Client: This site on a DUF305 domain-containing protein mixes oily, polar and charged side chains across helices and loops. How does a minibinder cover it without stranding polar groups away from water?

The target is: MKRITRVLVVSALAAATLSACTDNGDHDMSTMSSTSPGSATTSPSGTSASGAHNDADVKFATGMIPHHAQAVSMAAMVPTRASSQEVKDLAKQIQAAQDPEITQMTGWLQAWGAPVPAATGMQHGGDGMMSMDEMSQLGSATGTDFDRMWLQMMIKHHQGAITMARTELADGADADAKALAQAIIDGQSDEIATMTALLTGD

The 83-residue starting binder is: MKSIEELARELAKYLSPEERRELEEIVRLHRELEDPQLKQIVIDVLEVVLEYARRGDNYFPLFIGMLIEFARDYREKRRAAAQ

Computed backbone of the complex, before any changes:
């Protein structure tokens, strides 16, 4: 787990301060009357409930992890098949951006006690996932045909990621997950513009 | 150009015993694939997994699920084409 720090980290973790000690036996004195919600440790250490999260946050991470993994697999096909240097460079950029996002979402699911996806990239990801037929067609292509196919498929794939991220912005509760969803929308919209320009010869 | 056997040997150093067993299934998938471009998909994905593992990140379970689904779909399409 690398760095979780976010830029605009607005530490809204005061709510995690309800209980001072936790064993069963110490209820009667520790804390609390009703008025010291802010007396918990100022530094949330590993945070027993770091940020509220809800089912939409879990669904976002659970669906987006295999969605990202498929994009990484598509990018991995590029060095041996693509003819365009711009496609090669873009594939490296996409892999580099999505690697840390997979790690981040995996860490959230682990911290939330939710299952981490192991086996679903083709059938359980969100909208825009490539079918196995499409992956086989892409893997069998080379040269200019590969470049065009890859760009068209990756645009569709990105559009699906943006749709999933918009759902997270609308329905999610976890601040870090919503921040990632916004970053996905912004970054992948820019990448769609780049891929569209490459398809049209710009 | 790594062979599947070389990749598997390198990757096994980072895997649990259960994950090594799953890796053996992927090596069998590679042997079953007839199209060289499709065989290369397995290599490409395992090279990504190995790159992650060398950086301390174990994503083998995530990527092997994709390869197992690929294998299932490939076997089904071969059966259908043989009819």
């Amino acid at each position: 787990m690398k760095r979780i720090t976010r830029v605009l980290v607005v530490s809204a973790l005061a709510a995690a301060t309800l209980s001072a000690c936790t064993d069963n036996g110490d209820h009667d004195m520790s804390t609390m009357s009703s008025t010291s919600p802010g007396s918990a440790t100022t530094s949330p250490s590993g945070t027993s409930a770091s940020g509220a999260h809800n089912d939409a946050d879990v669904k976002f991470a659970t669906g987006m992890i295999p969605h990202h993994a498929q994009a990484v697999s598509m990018a991995a096909m590029v060095p041996t098949r693509a003819s365009s240097q711009e496609v090669k460079d873009l594939a490296k950029q996409i892999q580099a951006a999505q690697d840390p996002e997979i790690t981040q979402m995996t860490g959230w699911l682990q911290a939330w006690g939710a299952p981490v996806p192991a086996a679903t990239g083709m059938q359980h990801g969100g909208d825009g996932m490539m079918s196995m037929d499409e992956m086989s067609q892409l893997g069998s292509a080379t040269g200019t045909d590969f470049d065009r196919m890859w760009l068209q498929m990756m645009i569709k794939h990105h559009q699906g990621a943006i749709t999933m991220a918009r759902t997270e912005l609308a329905d999610g509760a976890d601040a870090d997950a919503k921040a990632l969803a916004q970053a996905i929308i912004d970054g992948q919209s820019d990448e769609i513009a780049t891929m569209t320009a490459l398809l049209t010869g710009d | 150009m790594k062979s599947i056997e070389e990749l598997a040997r390198e990757l096994a150093k980072y895997l649990s015993p259960e994950e090594r067993r799953e890796l053996e299934e992927i090596v069998r998938l590679h042997r079953e694939l007839e199209d060289p471009q499709l065989k290369q998909i397995v290599i490409d994905v395992l090279e990504v997994v190995l790159e992650y593992a060398r950086r301390g990140d174990n994503y083998f379970p995530l990527f092997i699920g994709m390869l197992i689904e690929f294998a299932r779909d490939y076997r089904e399409k071969r059966r259908a084409a043989a009819q």

Consultant: Every structure and binding effect here comes from computer predictions, not measurements. The starting binder has no reliable placement on the target, so what its residues touch is unknown.

Client: What about the binder replacements D44V in helix 3 and G65L in helix 4, both adding hydrophobic surface?

Consultant: This variant is inferior to the start by the score. It has no dependable placement either, so contacts cannot say why.

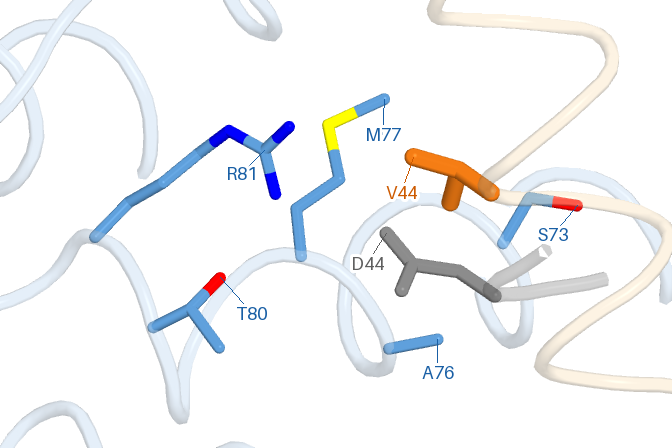
D44V with target Ser73, Thr80 and Arg81; close-ups show the old side chain gray, the new orange and target residues blue. Throughout, dashed lines are the polar contacts of just the one model drawn; the text goes by what most predictions agree on, which may be fewer bonds.

Client: And P61F, F63S and E69S, all in helix 4?

Consultant: Together they are predicted to weaken binding. A ring is added, another removed and a charge lost, but the docking stays unresolved.

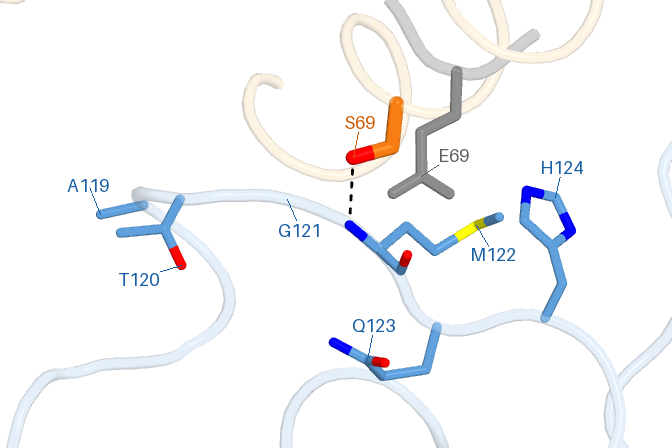
E69S with target Ala119, Gly121 and Met122.

Client: Suppose helix 4 trades one aromatic position for another, with M66F and F70N?

Consultant: The modelled interface deteriorates, again without a trustworthy geometry to interpret.

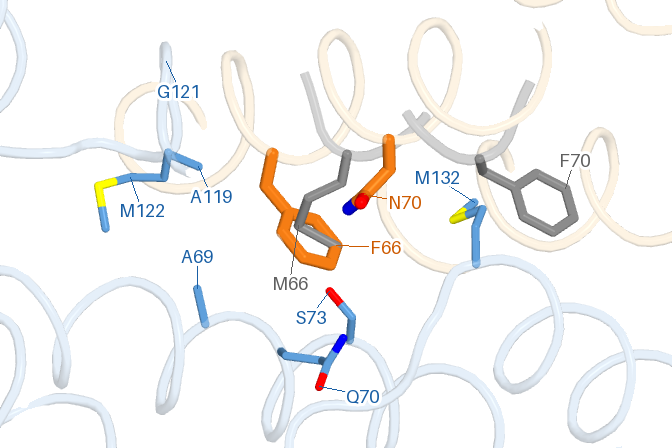
M66F and F70N with target Ala119, Met122 and Met132.

Client: Q37G removes a side chain from helix 3, and L62Y puts a phenol on helix 4. What follows?

Consultant: Predicted binding is about unchanged and the placement uncertain. The start remains the best design so far.

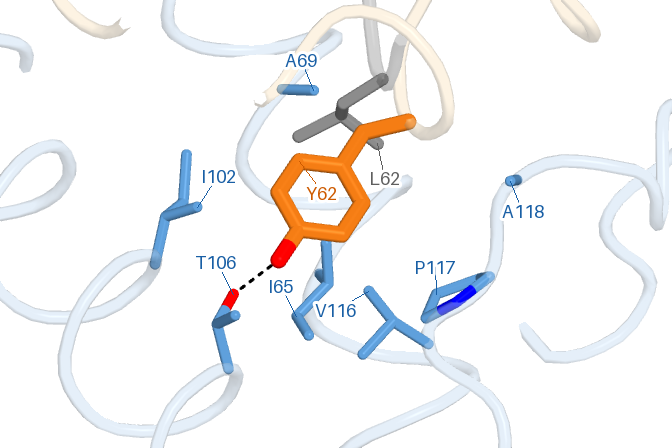
L62Y with target Ile65, Ala69 and Ile102.

Client: How about L38I in helix 3 with F63D?

Consultant: The pair is inferior by the score and has no settled position. Both variants that make binder Phe63 small and polar lose ground, hinting that its ring matters, though neither isolates it.

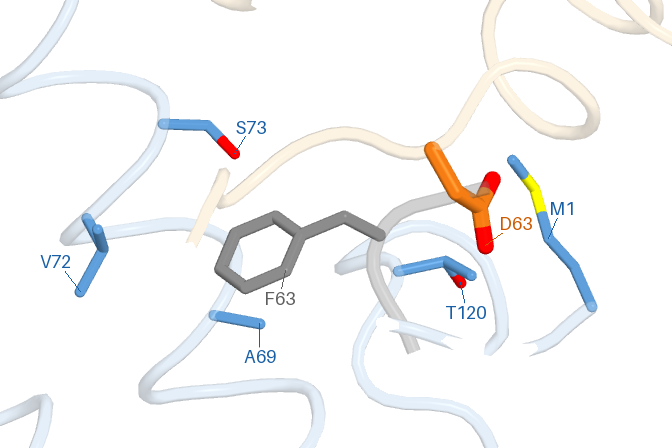
F63D with target Ala69, Val72 and Ser73.

Client: What if M66Y, E69Q and K77M add a ring to helix 4 and remove two charges?

Consultant: That is predicted to weaken binding. Without a credible docking, the cause stays open.

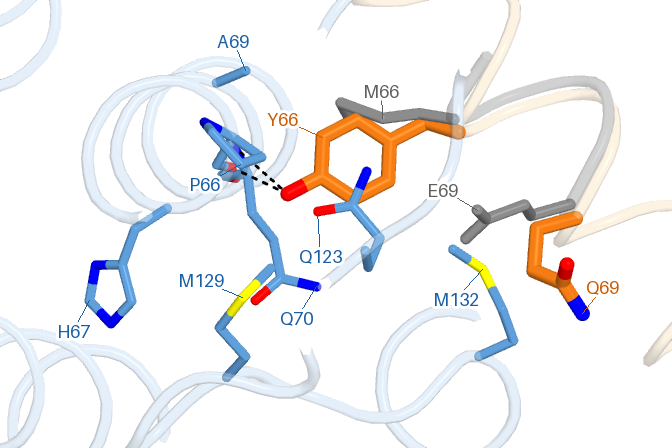
M66Y and E69Q with target Ala69, Gln70 and Met132.

Client: And a polar V48N in helix 3 with a bulky M66W?

Consultant: The modelled interface deteriorates, leaving no reliable contacts to read. The start still stands.

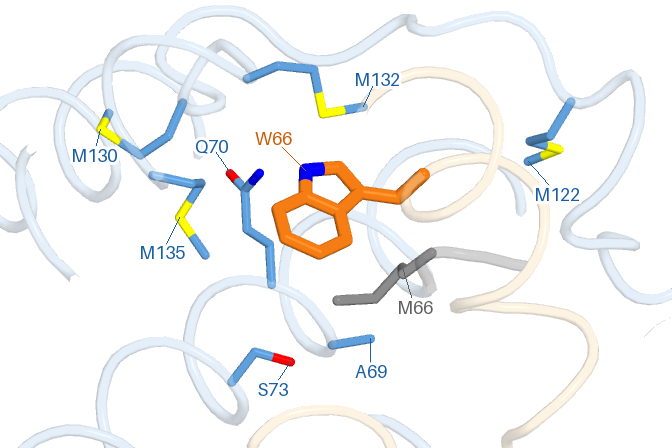
M66W with target Met122, Met132 and Met135.

Client: What do I41F in helix 3 and M66F do together?

Consultant: They are predicted to strengthen binding greatly, and both carry forward. The binder now has a defined position. Its Phe41 rests against target Ser73, Met77 and Met135, while its Phe66 meets target Met122 and Met135 and forms a backbone-to-backbone hydrogen bond with Ala119. Flexible methionines mould well around rings, which probably helps. Yet M66F lost ground alongside F70N, so it does not guarantee a gain.

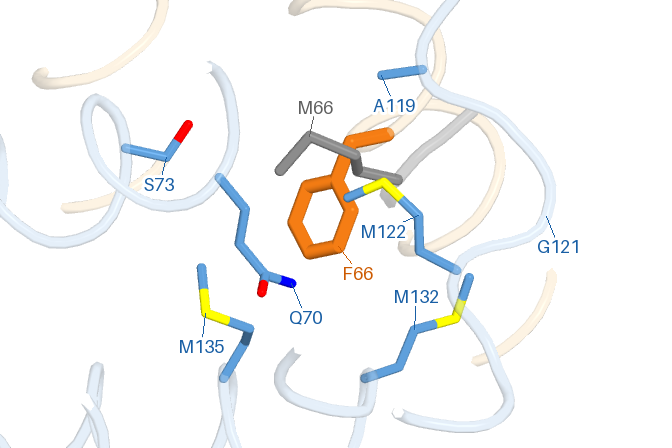
M66F with target Ala119, Met122 and Met135.

Client: Binder Asp57, in a loop, and Ile64, in helix 4, have no lasting contact with the target. What about D57R and I64S?

Consultant: The modelled interface improves, and both are kept. Arg57 forms a salt bridge with target Asp99, while Ser64 only grazes target Ala119. Elsewhere, binder Asp44 gains a hydrogen bond to target Thr80, and binder Val48 reaches target Ala76 and Gln95, although binder Leu62 and Phe66 lose target Ala69 and Met122, respectively. The charge reversal plausibly helps, but its share cannot be separated.

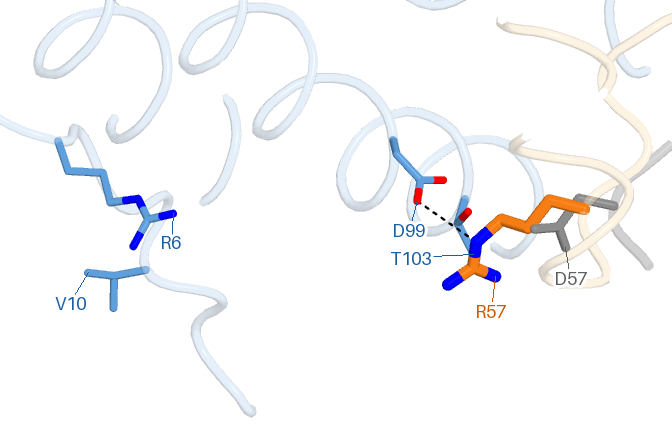
D57R with target Asp99 and Thr103.

Client: Binder Phe41 covers target Ser73, Met77 and Met135, and binder Val45 also touches that serine. How do F41N and V45F fare?

Consultant: This variant is far inferior by the score, and the defined placement disappears. Asparagine probably suits the methionines poorly, and a ring at 45 may crowd the serine.

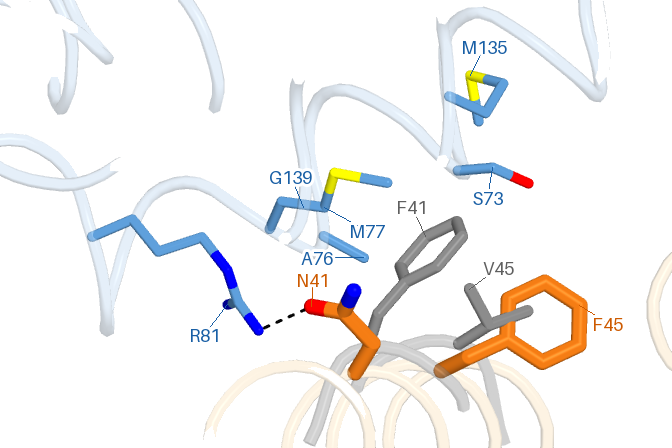
F41N and V45F with target Ser73, Met77 and Met135.

Client: Consider E69M and F70M. Binder Glu69 brushes target Gly121 and Met132, while binder Phe70 lies against target Met132, Met135 and Ser136.

Consultant: The modelled interface deteriorates. Binder Met69 settles against target Gly121, and binder Leu62 regains target Ala69, but Met70 keeps only Met132. The flat ring seems to cover this patch better than a slender chain.

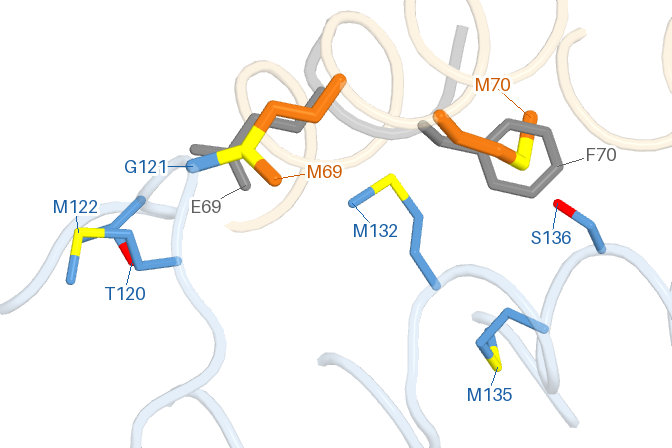
F70M and E69M with target Gly121, Met132, Met135 and Ser136.

Client: And Q40T with R57Q? Binder Gln40, in helix 3, skims target Thr80 and Arg81, and Arg57 pairs with target Asp99.

Consultant: These replacements are predicted to weaken binding. Thr40 stays just as peripheral, and Gln57 exchanges the salt bridge for a hydrogen bond to target Thr103. Binder Arg55 takes over Asp99, while binder Val48 loses target Ala76. That suggests the positive charge is most useful at 57 itself.

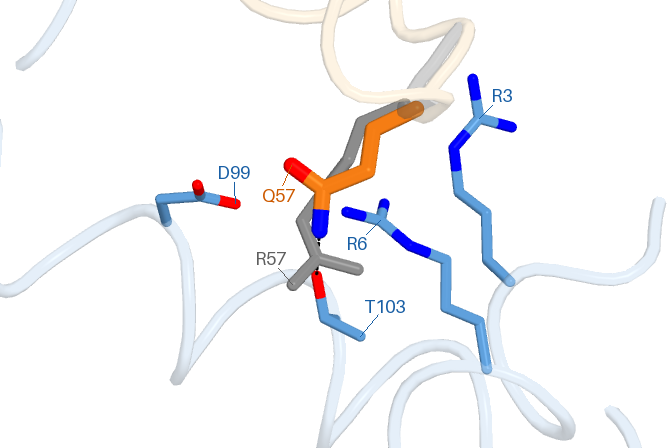
R57Q with target Asp99 and Thr103.

Client: What about F41W, V45T and F63Y? Binder Phe41 and Val45 share target Ser73, with Phe41 also on the two methionines, and binder Phe63 contacts target Ala69 and Val72.

Consultant: The modelled interface deteriorates sharply. Trp41 and Thr45 both hydrogen-bond to Ser73, and Tyr63 to the backbone of Ala69, but binder Val48 loses target Ala76 and Gln95. Extra bulk may lift helix 3, and the new bonds may not repay the cost of stripping water from polar groups.

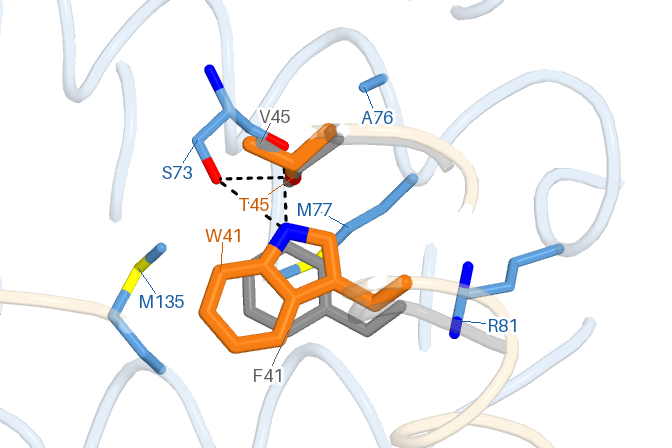
F41W and V45T with target Ser73, Ala76, Met77 and Met135.

Client: In helix 4, binder Asp73 touches target Met132 near the like-charged Asp133, with which binder Lys77 forms a salt bridge. What do D73W and K77H bring?

Consultant: The variant is about level by the score, so neither is kept. Trp73 spreads over target Met132, Asp133 and Ser136, while His77 makes no persistent contact. Added packing and relieved repulsion may offset the lost bridge.

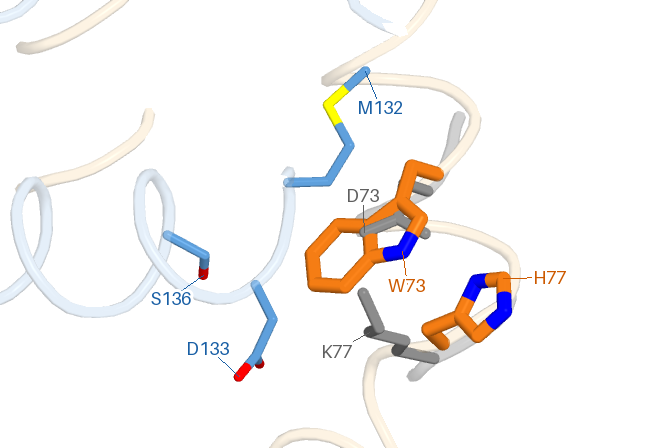
D73W and K77H with target Met132, Asp133 and Ser136.

Client: How about Q37K, F41L and R57K? Binder Gln37 hydrogen-bonds through its backbone to target Arg81 and touches Ser140 and Thr142. Phe41 sits on target Ser73, Met77 and Met135, and Arg57 on target Asp99.

Consultant: This variant is superior by the score, and all three stay. Lys37 preserves the glutamine's contacts, Leu41 retains only Met77, and Lys57 keeps the salt bridge while adding a hydrogen bond to target Thr103. That bond may contribute, but no replacement is isolated. Position 41 apparently does not need a ring.

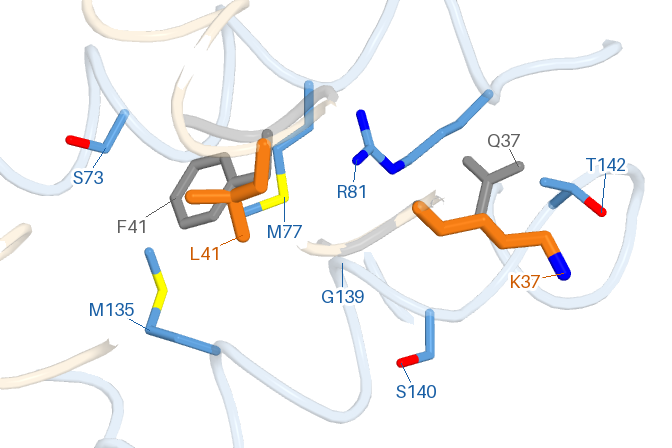
Q37K and F41L with target Met77, Arg81, Ser140 and Thr142.

Client: Which design is best overall?

Consultant: That one, with a confidently modelled interface far superior to the start by the score. Relative to the start, it carries Q37K, I41L, D57K, I64S and M66F: MKSIEELARELAKYLSPEERRELEEIVRLHRELEDPKLKQLVIDVLEVVLEYARRGKNYFPLFSGFLIEFARDYREKRRAAAQ

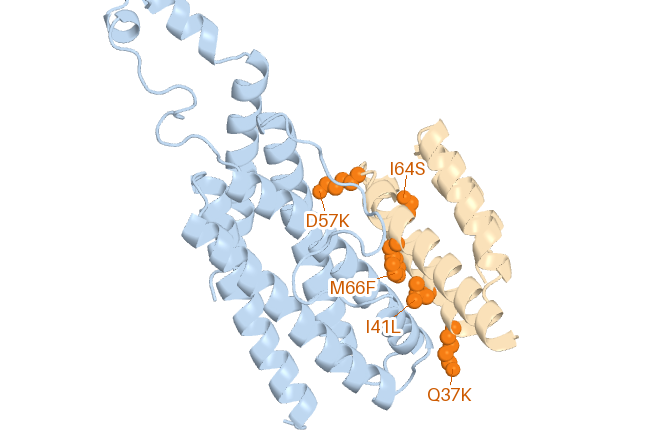
The final complex, target pale blue and binder pale orange, with side chains that differ from the start as orange spheres.

Client: So what does this target want from a binder?

Consultant: The predictions favor a hydrophobic centre. Binder Phe66 and Phe70 cover target Met132 and Met135, and leucine or phenylalanine at 41 meets target Met77. Binder Phe63 rests on target Ala69 and Val72, and binder Leu62 on target Ile65 and Ile102. Compact valines at 45 and 48 fit against target Ser73 and Ala76.

Around that centre, they favor matched polar partners: a positive side chain at 57 and binder Tyr59 for target Asp99 and Thr103, binder Asp44 for target Thr80 and Arg81, and binder Lys77 for target Asp133.

Since replacements come in groups, the cautions are inferences: avoid losing the rings at 63 and 70, neutralizing 57, or putting oversized or polar groups at 41 and 45, even when they offer extra hydrogen bonds.